Q: The target is a DUF2508 family protein from Bacillaceae, with this sequence: MLLNHQELHEFEYVLKKEMEELRFDLEDHRIDAIVKSVLEERYQIIYRLFCRFAKPCDCRRYLRQKQRN

The starting minibinder is: GSEKEKKELADAILKQFLAKAEAVYEEIAEIEDADLAKDLLILYKVLVSPPLKRIFKENNLSSVDLAYVKARLYIKLSEMEDEIEAEAARRQ

Predicted complex (target, then binder):
Amino acid sequence: MLLNHQELHEFEYVLKKEMEELRFDLEDHRIDAIVKSVLEERYQIIYRLFCRFAKPCDCRRYLRQKQRN
Amino acid sequence: GSEKEKKELADAILKQFLAKAEAVYEEIAEIEDADLAKDLLILYKVLVSPPLKRIFKENNLSSVDLAYVKARLYIKLSEMEDEIEAEAARRQ
Repeated sequence: MLLNHQELHEFEYVLKKEMEELRFDLEDHRIDAIVKSVLEERYQIIYRLFCRFAKPCDCRRYLRQKQRN
Repeated sequence: GSEKEKKELADAILKQFLAKAEAVYEEIAEIEDADLAKDLLILYKVLVSPPLKRIFKENNLSSVDLAYVKARLYIKLSEMEDEIEAEAARRQ
């Protein structure tokens, strides 16, 4: 499925908003740790999809580093 | 009370989105190209979030409940991804 220029721009916007919402949830102390673990996996999947077409500066902006043990 | 009704509404919304996810999966499962099928399912995961957030906001449902519903949907969609991989492996 090929996206035209406007469709790709809207898709990029949707991915950015979803990643921003996930970051907000991941920082929310009221949300259970098991739920956060699932949301972190979702974030990484969306981030990898986003970086297939995003500019390098945007990839750096949305990068999340895994917590070290 | 009102909190009980909100929890019941959040559950009803989750059930509707799970049913839609099943319907979408049935269409995607017909795709022989497993990489394309997985990409489309990932796209669906992204596209489901804005209408879900909108419905929660319109009904004054909590962000904590929204996070839970998102996680439930993600788990279901990840199971569908695993089934796509399993089917592709069986075809080889």

All structures and binding effects discussed here are computed, not measured.

The first trial makes S49A in the binder's helix 2 and Y74N in helix 3. The starting design has no reliable placement on the target, so neither old residue has contacts to describe. What happens to binding?

A: It is predicted to improve, and this variant becomes the baseline. Ala49 rests against target Glu18, and Asn74 against target Val38 and Arg42. Alanine favors helices, and the smaller asparagine may fit more easily than tyrosine, but this trial cannot separate their effects.

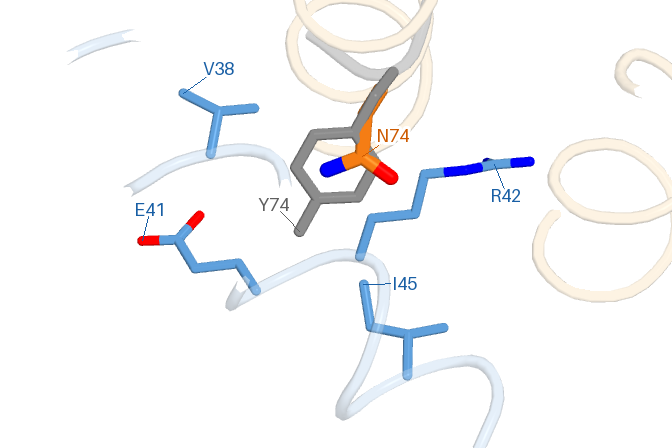
Y74N beside target Val38, Glu41, Arg42 and Ile45, with the old side chain gray, the new one orange and target residues blue. Only one of the repeated predictions is pictured each time, with dashes for its possible hydrogen bonds; only those that persist from model to model count as bonds in the text.

Q: Next come A67L and N74S in helix 3. Ala67 touches target Ile31, and Asn74 meets Val38 and Arg42. Does the pair reduce affinity?

A: Yes, predicted affinity falls sharply, so the baseline stays. The binder no longer settles into a dependable position. Leucine may crowd Ile31, or serine may be too short to replace asparagine.

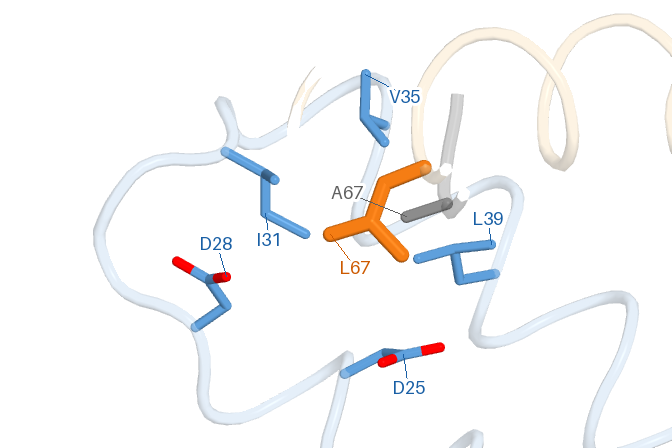
A67L with target Asp25, Asp28, Ile31, Val35 and Leu39.

Q: Binder Leu43, in helix 2, contacts target Met1 and Phe11. Claim: the L43I variant and the baseline bind about equally. True or false?

A: False; the variant is predicted to bind better, and L43I is kept. Ile43 retains Phe11 but loses Met1. Isoleucine branches closer to the backbone, a shape that may suit the aromatic ring better while remaining hydrophobic.

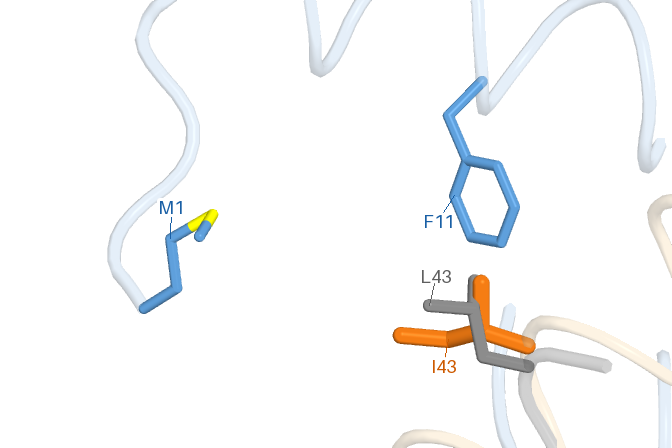
L43I beside target Met1 and Phe11.

Q: Binder Tyr44 in helix 2 and Lys76 in helix 3 have no lasting contact with the target. Is complex formation favored or disfavored by Y44H with K76S?

A: Favored, in the prediction, and both mutations join the baseline. Neither His44 nor Ser76 engages the target consistently, so the contacts do not explain the gain or show which mutation matters.

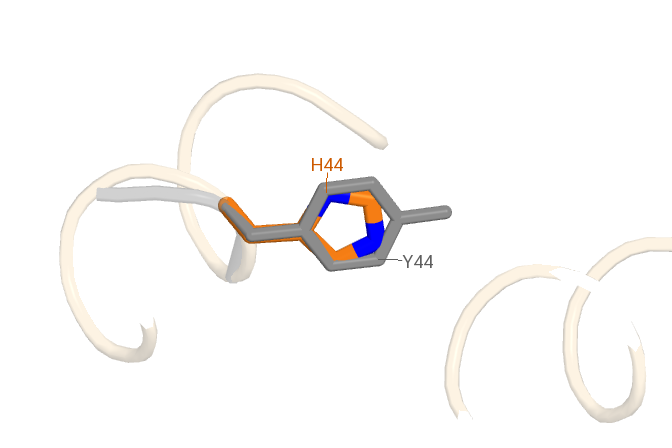
Y44H, with no target residue near enough to draw.

Q: What happens to binding with A67V, at the helix 3 alanine that lies against target Ile31?

A: Predicted binding gets much weaker, and Ala67 stays. No convincing bound arrangement remains. Valine is bulkier than alanine and less comfortable in a helix. Together with the leucine trial, this suggests that the space beside Ile31 has room for little more than a methyl group.

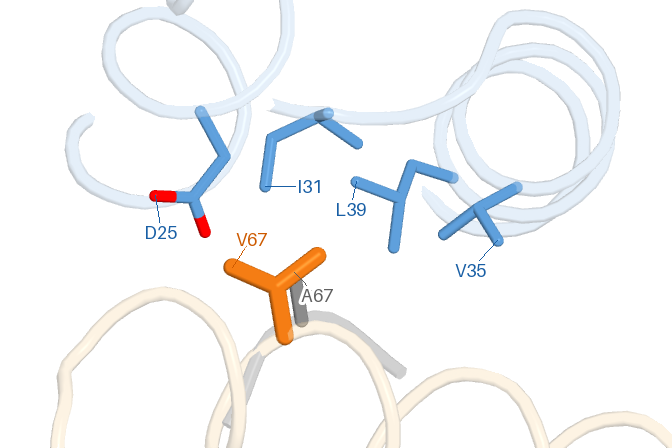
A67V with target Asp25, Ile31, Val35 and Leu39.

Q: G1P changes the loop at the binder's start, and L52M changes helix 2. Neither old residue holds a target contact. Does the pair reduce affinity?

A: Yes, computed affinity seems to decrease, and neither mutation is kept. Pro1 and Met52 also lack steady target partners, so the contacts offer no explanation.

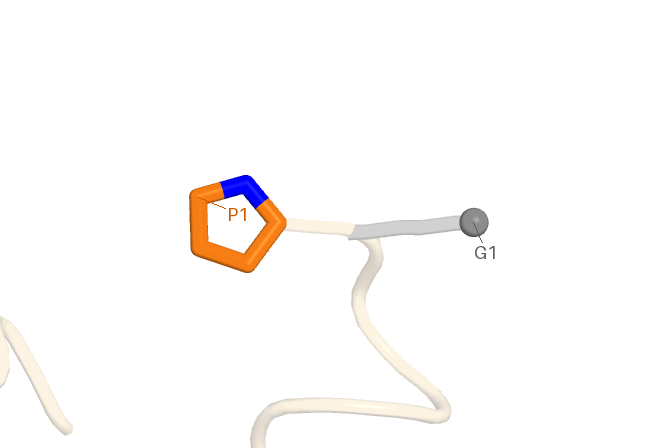
G1P, with the old binder overlaid on the new pose and no target residue close enough to draw.

Q: Binder Ala23 in helix 1 has no regular target partner, while Val46 in helix 2 nestles against target Leu15 and Ile46. Claim: A23G with V46A binds about as well as the baseline. True or false?

A: False; it is predicted to bind far worse and is dropped. Ala46 touches target Glu18 instead of those hydrophobic residues. Alanine probably cannot fill the space valine occupies, although glycine could also loosen helix 1.

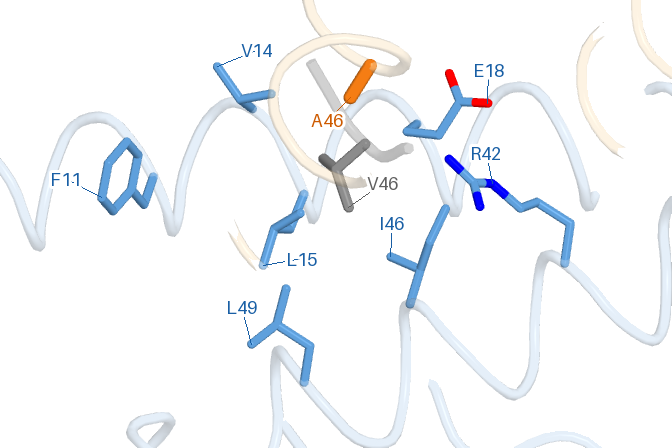
V46A among target Phe11, Val14, Leu15, Glu18, Arg42, Ile46 and Leu49.

Q: Neither Leu36 in the binder's helix 2 nor Glu87 in helix 3 stays in touch with the target. Is complex formation favored or disfavored by L36S with E87D?

A: Neither; modelled formation is about the same, and the baseline stands. The new residues make no lasting contacts either, which may be why the pair is tolerated.

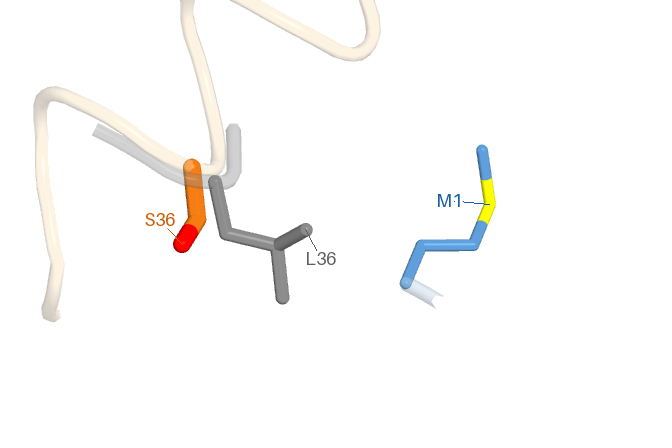
L36S near target Met1.

Q: Binder Tyr68, in helix 3, only grazes target Val35. What happens to binding if we go with Y68N?

A: It is expected to weaken, so Tyr68 stays. Asn68 still brushes Val35, and binder Ala71 gains a contact with target Leu39. These contacts do not account for the loss, though asparagine's low helix preference might contribute.

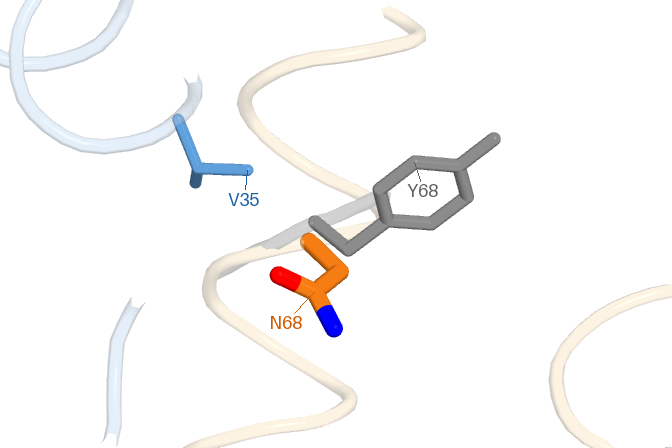
Y68N beside target Val35.

Q: In helix 2, Val46 meets target Leu15 and Ile46, and Leu47 leans on target Phe11. Does V46A with L47A reduce affinity?

A: Yes, predicted affinity drops steeply, and the baseline is retained. The binder's position becomes uncertain. Shortening both neighbors probably removes too much of the surface that covers this hydrophobic patch.

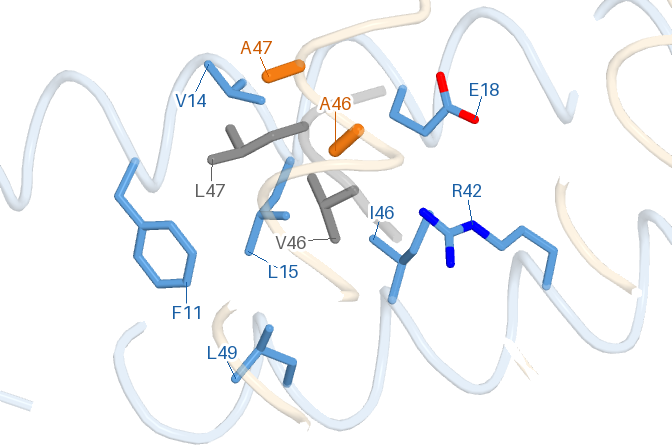
V46A and L47A with target Phe11, Val14, Leu15, Glu18, Arg42, Ile46 and Leu49.

Q: Now V46A is combined with Y68N, changing the valine against target Leu15 and Ile46 and the tyrosine that skims Val35. Claim: this variant and the baseline bind about equally. True or false?

A: False; modelled binding is far worse, and the pair is set aside. No well-defined complex emerges. Y68N alone costs less, which suggests that losing valine's hydrophobic packing adds to the damage.

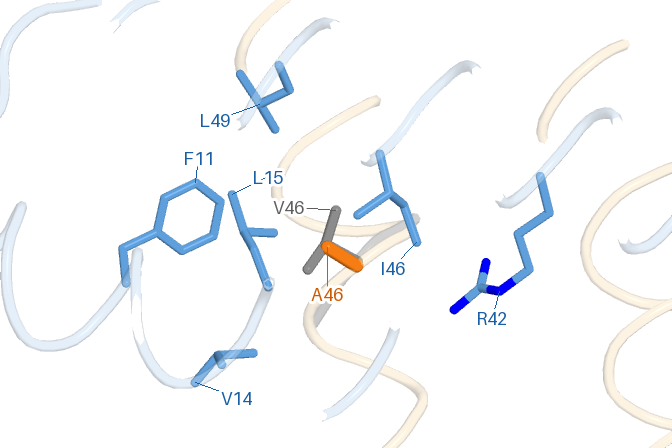
V46A with target Phe11, Val14, Leu15, Arg42, Ile46 and Leu49.

Q: Binder Lys53 in helix 2 lies against target Glu21 and forms a salt bridge with it. Lys70 in helix 3 forms one with target Glu18. Is complex formation favored or disfavored by K53Q with K70I?

A: Strongly disfavored, by prediction, so both lysines stay. The binder cannot be placed reliably. Neutral side chains cannot form these salt bridges, which likely help align the helices on the target, though each mutation's share is unknown.

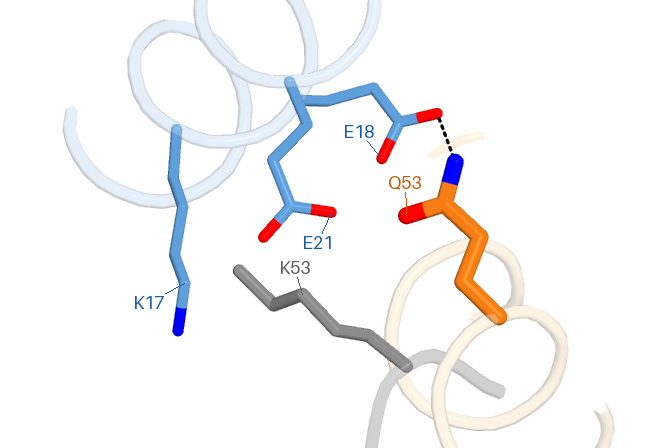
K53Q near target Lys17, Glu18 and Glu21.

Q: Binder Ala12, in helix 1, makes no persistent target contact. What happens to binding with A12S?

A: Computed binding gets weaker, and alanine is kept. Ser12 has no steady partner on the target either, so any cause is presumably indirect, perhaps a less stable helix.

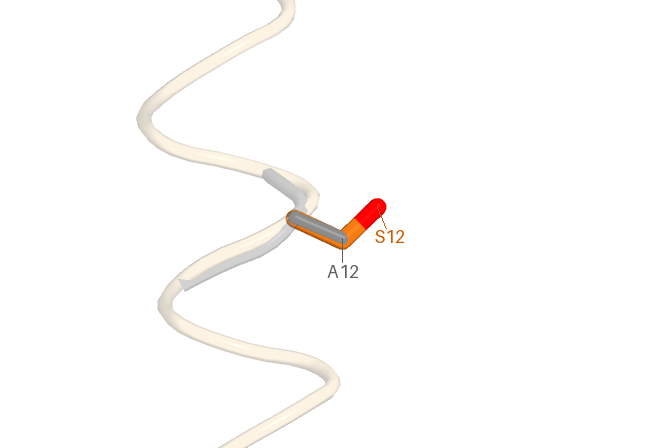
A12S, with no target residue within drawing range.

Q: Binder Leu47 in helix 2 sits against target Phe11, and Tyr68 in helix 3 lightly touches Val35. Does L47N with Y68H reduce affinity?

A: Yes, a large decrease is predicted, and the baseline holds. There is no trustworthy bound structure. Polar asparagine is probably a poor partner for the phenyl ring, but His68 may contribute too.

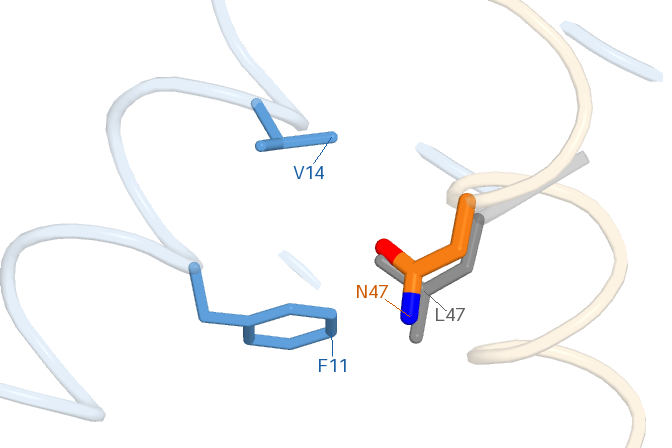
L47N beside target Phe11 and Val14.

Q: K70E replaces the helix 3 lysine that pairs with target Glu18. Claim: the variant and the baseline bind about equally. True or false?

A: False; the variant is expected to bind far worse, so Lys70 remains. The binder loses its defined placement. Reversing the charge likely turns attraction to Glu18 into repulsion. A need for positive charge here would also fit the trial containing K70I.

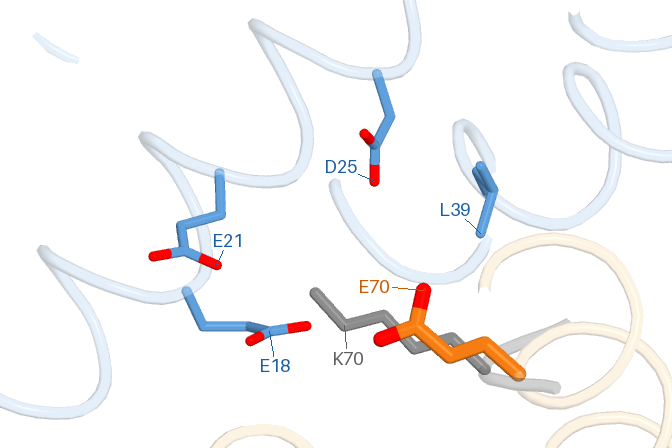
K70E with target Glu18, Glu21, Asp25 and Leu39.

Q: Binder Asn74, in helix 3, contacts target Arg42 in the current baseline. Is complex formation favored or disfavored by N74Y, which restores the starting residue?

A: Heavily disfavored in the prediction, so Asn74 stays. Tyr74 hydrogen-bonds to target Glu18 and Arg42 and presses against Leu39 and Arg42. Elsewhere, however, binder Asp39 loses its salt bridge to target Arg52, Val46 loses target Ile46, and Leu47 loses target Phe11. The large ring seems to gain local contacts at the cost of shifting helix 2 out of position.

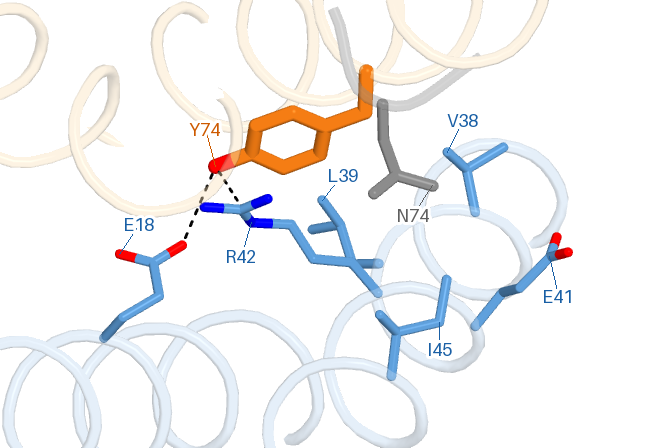
N74Y among target Glu18, Val38, Leu39, Glu41, Arg42 and Ile45.

Q: Which design is best overall?

A: The one carrying L43I, Y44H, S49A, Y74N and K76S. It is predicted to bind far better than the starting design, with a confidently modelled interface. Its sequence is: GSEKEKKELADAILKQFLAKAEAVYEEIAEIEDADLAKDLLIIHKVLVAPPLKRIFKENNLSSVDLAYVKARLNISLSEMEDEIEAEAARRQ

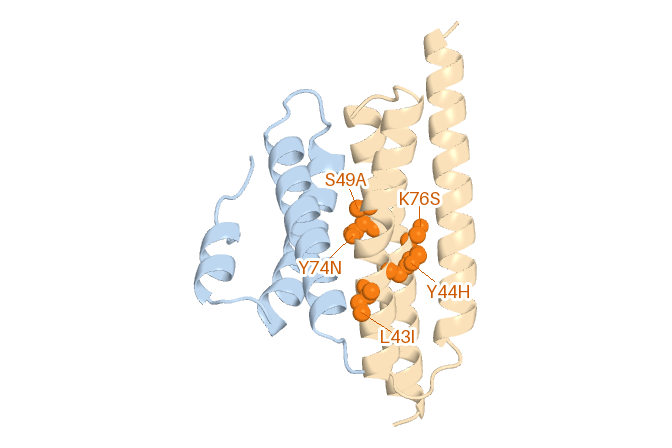
The whole final complex, with the target pale blue, the binder pale orange and side chains that differ from the start as orange spheres.

Q: What does this target want from a binder?

A: The predictions favor hydrophobic packing from helices 2 and 3, supported by matched charges. On helix 2, Ile43 and Leu47 cover target Phe11, Val46 meets Leu15 and Ile46, Pro50 meets Val14, and the small Ala49 sits against Glu18. On helix 3, Val64 and Ala67 lie against target Ile31, Ala71 and Ile75 against Val38, and the compact, polar Asn74 against Arg42.

The favored charges are positive at binder Lys53 and Lys70, facing target Glu21 and Glu18, and negative at Asp39, facing target Arg52. Hydrogen bonds link binder Ser63 to target Arg30 and the backbone of binder Lys45 to target Arg42. Single mutations support Ile43, Ala67, Lys70 and Asn74 most directly; the other contacts listed are tested only in pairs or not at all.

The predictions argue against enlarging Ala67, putting tyrosine at 74, losing the lysine charges, and shrinking Val46 and Leu47 or making the latter polar. They also favor keeping Ala12 and Tyr68 and adopting His44 with Ser76, so positions with little or no target contact should not be assumed free to change.